# Designing a minibinder for a Geomicrobium DNA methyltransferase

Our target is methylated-DNA-protein-cysteine methyltransferase from Geomicrobium.

Target sequence: MSNFYEEVYALTKQIPPGSVATYGLIARWLGNPRGARAVGWALQRTPHGARIPAHRVVRRDGTLAADHVFGGSDIQKELLENEGVPFTGNDRIDMNKAVWSGPVTDRFDA

Starting binder: MSEYYRAMTPEQQELFLEAYRALMRLAEQFPPGERQTVAEIWARVFRRYTGVDEETFLRAVAAQAAEDAQ

Predicted complex (target, then binder):
Amino acid sequence: MSNFYEEVYALTKQIPPGSVATYGLIARWLGNPRGARAVGWALQRTPHGARIPAHRVVRRDGTLAADHVFGGSDIQKELLENEGVPFTGNDRIDMNKAVWSGPVTDRFDA
Amino acid sequence: MSEYYRAMTPEQQELFLEAYRALMRLAEQFPPGERQTVAEIWARVFRRYTGVDEETFLRAVAAQAAEDAQ
């Protein structure tokens, strides 16, 4: 049985460069729709060397979470811009374009 | 410590060490081939905060990382 932290990490690893997910989307995809805060907690505690792209997980309104780097949201913004994530201004992500469609399987497999 | 680190003021040196530790923690979350790009991002942000040029920051990082690898 995998724990919730491991599920958050495995799903976060699937977010491609140039896309983002929200804490709430990850929580919903994992069957815990009220768990956005717990997702944030897990991403603050990524294992050493696990290669978890936590910078690709953002707030629903497109504002940045400054919880993992020197320089706060400036570092996260630069990382995301380097990957091609579009911004609308005022350090807000263009969520209409940037949000990842989710893991490879749909809710209903064909 | 490198000559690039020593060229910084004591306040800049303190901020450099904080930035270096955060950079190294973040870089381990990226594939090795992407880590130079991550360091370059850090150099731009460090320059904005401190005025230290990007080359000085990057060379100080490289020297410190090489020393830490021994």

Every structure and every change in binding we discuss is computed, not measured.

## Helices 2 and 3

We begin with two changes in the binder's third helix, Arg44Tyr and Phe46Leu. Arg44 forms a salt bridge with the target's Glu78, and Phe46 rests against the target's Phe70. The variant is predicted to bind far more weakly, and we keep the starting design. With no reliable placement on the target, its new contacts are unknown. Losing a charge pair or an aromatic contact could each hurt, and we cannot separate the two.

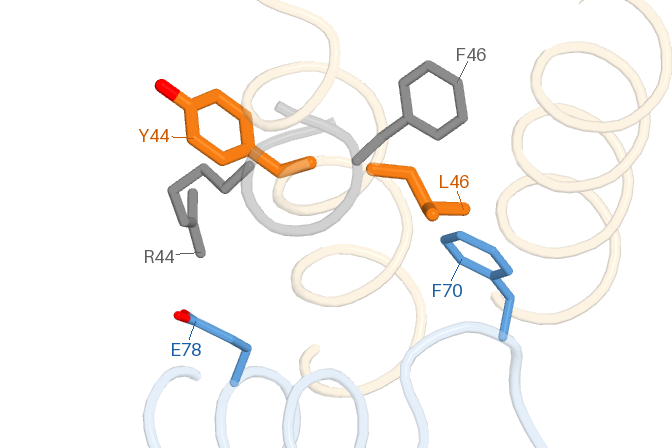
Arg44Tyr and Phe46Leu are laid onto the earlier pose near Glu78 and Phe70, with old side chains gray, new ones orange and target residues blue. Here and below, any dashes link polar atoms that lie close in one sampled model; the description keeps to bonds found in a majority of the models.

Next come Ala22Thr and Gln29Met, in helix 2. Ala22 grazes the target's Phe70. Gln29 lies against the target's Arg51 and hydrogen-bonds to Thr46 and the backbone of Pro47, Arg51 and Ile52. The calculation strongly disfavors this pair, and again the binder cannot be placed with confidence. Methionine cannot reproduce glutamine's hydrogen bonding, and branched threonine may fit a helix poorly, but either could be responsible.

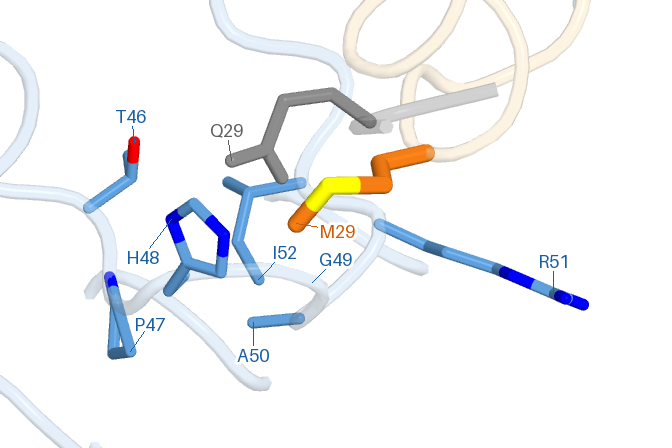
Gln29Met is laid onto the earlier pose beside the target loop from Thr46 to Ile52.

Now take Met1Pro with Ala22Ser. Met1, at the binder's tip, has no lasting contact with the target, and Ala22 just brushes Phe70. This variant is predicted to bind more tightly and becomes the best design so far. Pro1 remains uninvolved, Ser22 lightly touches the target's Val69 and Phe70, and the binder's Leu15 and Val45 gain contact with Phe70. A snugger fit around that ring may explain the gain, though neither change can claim it alone.

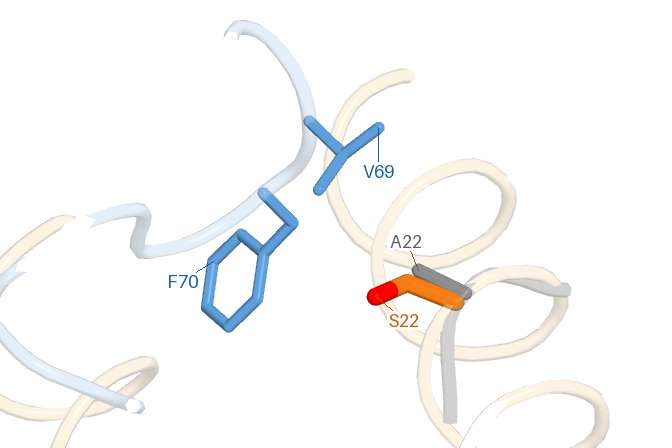
Ala22Ser is shown beside the target's Val69 and Phe70.

From there we try Gln29Asp. In this design the glutamine leans on Arg51 and hydrogen-bonds to the target's backbone at Pro47, Arg51 and Ile52. Predicted binding is essentially unchanged, so Gln29 stays. Aspartate still lies against Arg51 and bonds to the backbone of Ala50 and Arg51. The loop seems able to accommodate a different polar partner.

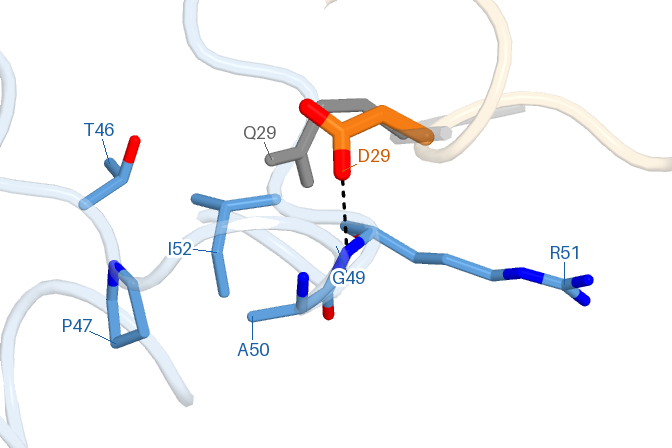
Gln29Asp is shown against the target loop that includes Pro47, Ala50, Arg51 and Ile52.

Back on helix 3, Arg48His replaces another binder arginine that forms a salt bridge with the target's Glu78. The change is predicted to destabilize the complex, and we leave it behind. His48 in the binder makes no persistent contact. Shorter and mostly uncharged, histidine probably lacks both the reach and the charge to hold the glutamate.

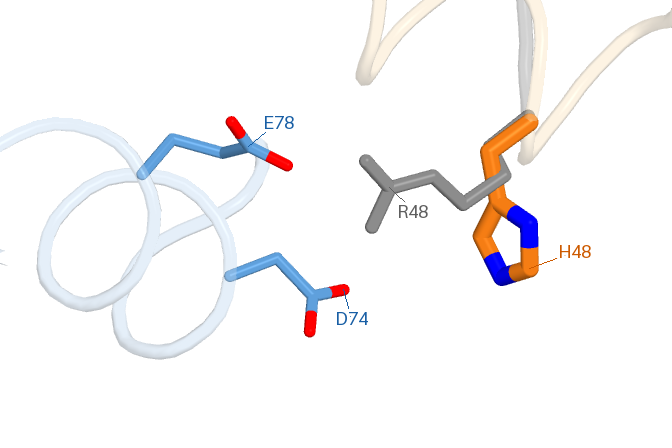
Arg48His is shown near the target's Asp74 and Glu78.

## Around the loop between the helices

Phe30Tyr adds a hydroxyl to a binder loop residue that sits against the target's His55. We expect a much weaker binder, so Phe30 stays. Tyr30 now touches and hydrogen-bonds to the target's Glu83 instead. Other contacts rearrange too: the binder's Glu28 loses the target's His48, and Gln29 loses its bond to Pro47. Satisfying the hydroxyl may pull this region out of position, so a new hydrogen bond need not be a net gain.

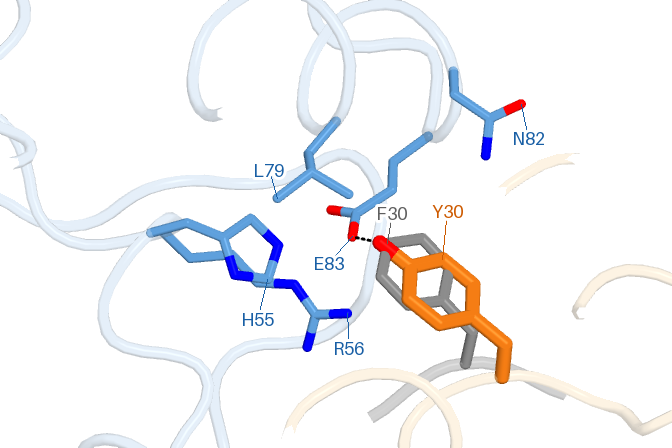
Phe30Tyr is shown near the target's His55, Leu79 and Glu83, with the old binder laid onto the new pose.

Close by is Glu28Trp. The binder's glutamate lies against the target's His48 and hydrogen-bonds to it. The calculation disfavors this change, and we keep Glu28. Tryptophan makes the same kinds of contact with the histidine, so the contacts do not explain the loss.

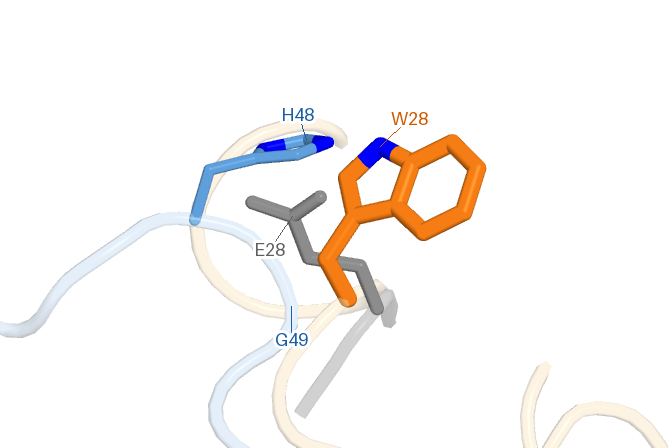
Glu28Trp is shown beside the target's His48 and Gly49.

Arg35Glu reverses a charge early in helix 3, where the binder's arginine sits near the target's likewise positive Arg51. The variant is predicted to bind more weakly and is set aside. Glu35 finds no stable partner, so the salt bridge you might imagine does not appear. The binder's Arg25 gains hydrogen bonds to Thr46, and Glu28 to the Gly49 backbone, while Gln29 loses its bond to Pro47. That reshuffling may cost more than relieving the repulsion saves.

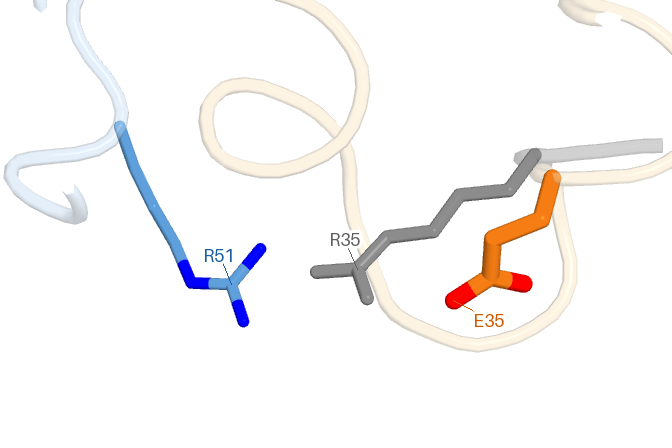
Arg35Glu is shown near the target's Arg51.

## The face of helix 3

With Arg44Lys, we revisit the binder's salt bridge from position 44 to the target's Glu78. This change is predicted to stabilize the complex, and it joins the best design so far. Lysine keeps the bridge and also lays its side chain against Glu78, while the binder's Ile41 picks up contact with Asn82. The slimmer side chain may settle more closely without giving up the charge.

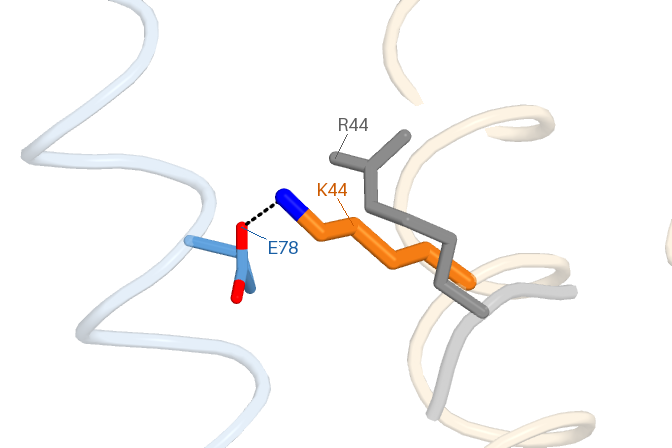
Arg44Lys is shown beside the target's Glu78.

The next step is Trp42Phe, where the binder's tryptophan nestles against the target's Phe70 and Ile75. The calculation favors it, and we carry it forward. Phenylalanine keeps both partners, Gln29 regains its hydrogen bond to Thr46, and Ile41 lets go of Asn82. Perhaps the smaller ring covers this hydrophobic patch while letting the rest of the binder sit better.

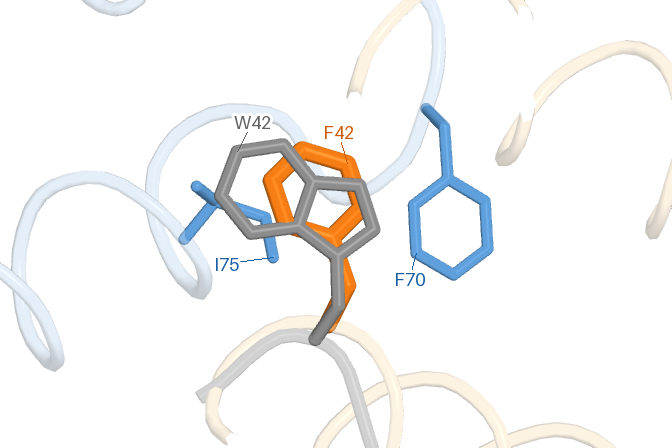
Trp42Phe is shown against the target's Phe70 and Ile75.

## Position 30 and the Phe70 patch

In this new background we try Phe30Tyr again, with the phenylalanine now touching the target's His55 and Leu79. The variant is expected to be a weaker binder, and Phe30 remains. This time tyrosine hydrogen-bonds to His55 but loses the close contact with Leu79. Both tyrosine variants gain a hydrogen bond yet fare worse, suggesting that this site prefers a plain nonpolar ring.

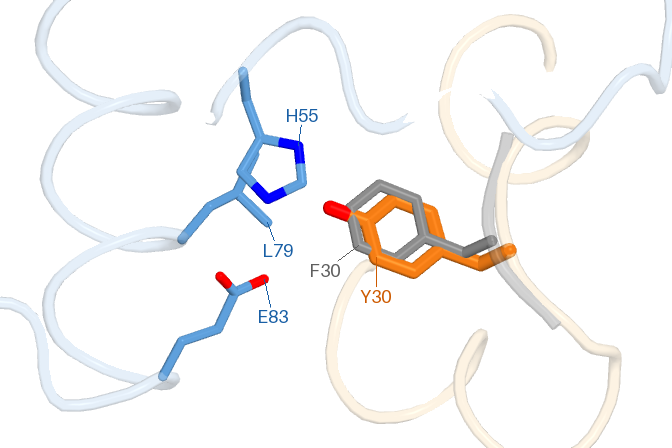
Phe30Tyr is shown among the target's His55, Leu79 and Glu83.

Now we combine Ala19Trp and Phe30Asp. The binder's Ala19 sits against Phe70, and Phe30 against His55 and Leu79. The pair is predicted to destabilize the complex severely, and we drop it. Trp19 spreads over Phe70, Gly71 and Ile75, Asp30 has no lasting partner, and the binder shifts on the target, losing the Glu28 and Gln29 bonds to His48 and Thr46. Added bulk at 19, the missing ring at 30, or both could be the cause.

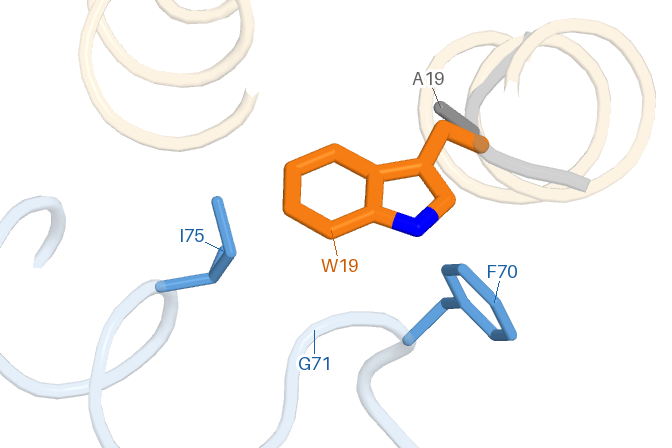
Ala19Trp is shown near the target's Phe70, Gly71 and Ile75, with the old binder laid onto the new pose.

## The Arg51 loop and Glu78

We return to Gln29Asp, with the glutamine now bonded to Thr46 as well as the backbone of Pro47, Arg51 and Ile52. The calculation shows no real preference, so we keep glutamine. Asp29 retains only its contact and backbone bond with Arg51, and the binder's Arg25 replaces Glu28 in bonding to the target's His48. Its negative charge near Arg51 may offset the lost bonds.

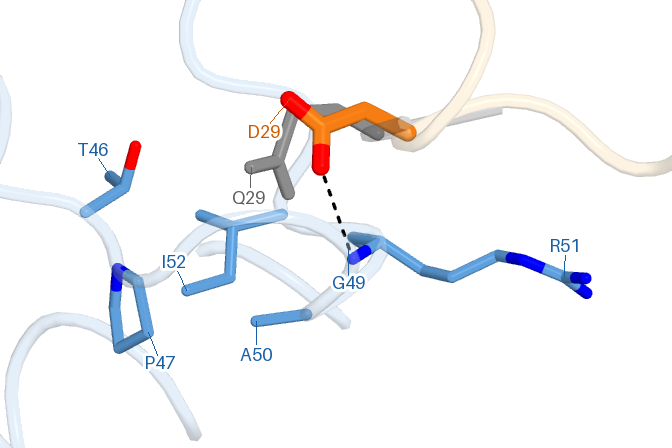
Gln29Asp is shown beside the target's Thr46, Pro47, Arg51 and Ile52.

What about Gln29Asp together with Pro31Glu? Gln29 has those same bonds to the target loop, while the binder's Pro31 only skims Arg51. Predicted binding stays about level, and neither change is kept. Asp29 again holds Arg51, and Glu31 lies against that arginine and forms a salt bridge with it. The bridge brings no evident benefit, perhaps because water competes for the charges, or because proline helps shape the loop.

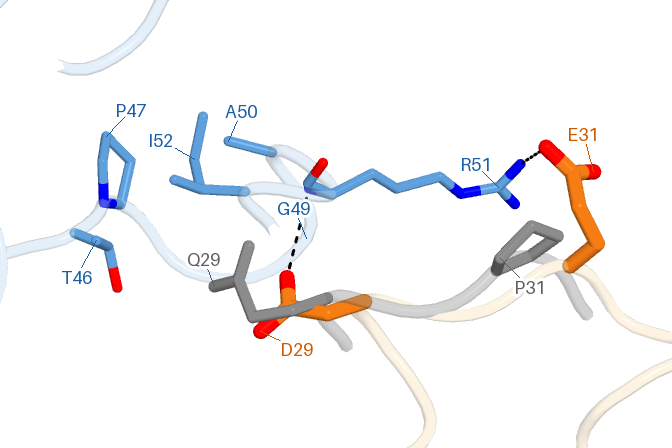
Gln29Asp and Pro31Glu are shown by the target loop that carries Arg51.

Lys44Arg undoes an earlier change, replacing the lysine that both leans on and pairs with the target's Glu78. The complex is predicted to be about as stable, and Lys44 stays. Arginine keeps the salt bridge without the close packing, and the binder's Tyr49 loses its bond to the Gly71 backbone. So lysine's earlier advantage does not show with Phe42 present. It may depend on context, with the positive charge being the common feature.

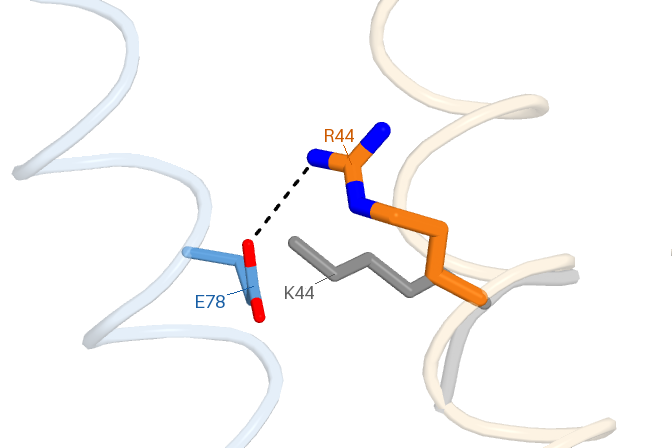
Lys44Arg is shown beside the target's Glu78.

Then we pair Ser22Ala with Gln29Asp. Ser22 brushes the target's Val69 and Phe70, and Gln29 bonds to the loop from Thr46 to Ile52. The calculation is again indifferent, and the best design so far stands. Ala22 grazes only Phe70, and Asp29 holds Arg51 as before. Since Gln29Asp alone is also neutral, serine's hydroxyl seems to contribute little here.

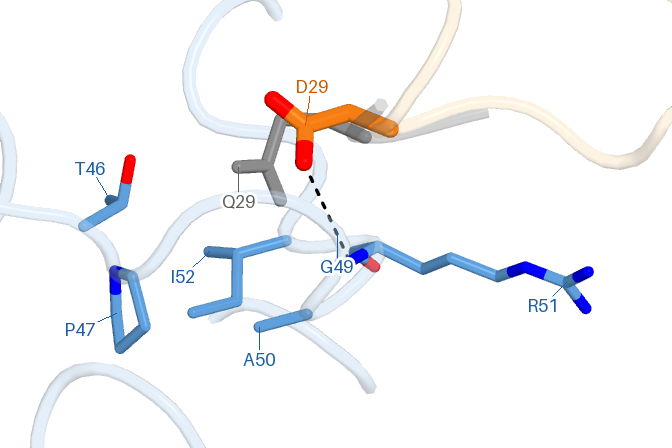
Gln29Asp is shown against the target loop from Thr46 to Ile52.

## The whole interface

The best design overall carries Met1Pro, Ala22Ser, Trp42Phe and Arg44Lys. It is predicted to bind far more tightly than the starting design, with a confidently modelled interface.

Final binder: PSEYYRAMTPEQQELFLEAYRSLMRLAEQFPPGERQTVAEIFAKVFRRYTGVDEETFLRAVAAQAAEDAQ

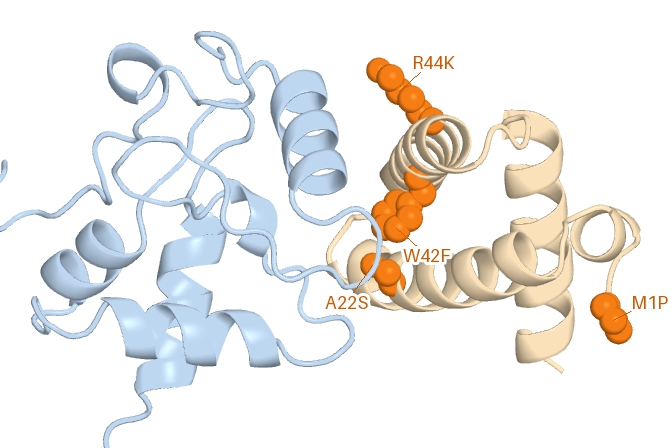
The final complex shows the target in pale blue and the binder in pale orange, with side chains that differ from the start as orange spheres.

So what does this target want? The predictions favor hydrophobic cover for its Phe70, Ile75 and Leu79. In the binder, Leu15, Ala19, Phe42, Val45, Phe46 and Tyr49 surround Phe70, while Phe30, Val38 and Ile41 meet Leu79. Phenylalanine is preferred over tryptophan at 42 and over tyrosine at 30, and either alanine or serine serves at 22.

Around this core, the predictions favor long, positive side chains at 44 and 48, facing the target's Glu78. Tyr49 supplies hydrogen bonds to Asp74 and Gly71, and Glu28 to the target's His48. At 29, glutamine or aspartate can engage the backbone of the Arg51 loop.

The calculations argue against tyrosine at binder position 30, histidine at 48, tryptophan at 28 and glutamate at 35. The paired changes at 44 and 46, 22 and 29, and 19 and 30 that were strongly disfavored are also best avoided, though their individual costs are unknown. Above all, an added hydrogen bond or salt bridge does not by itself predict tighter binding, so check what happens to the contacts around it.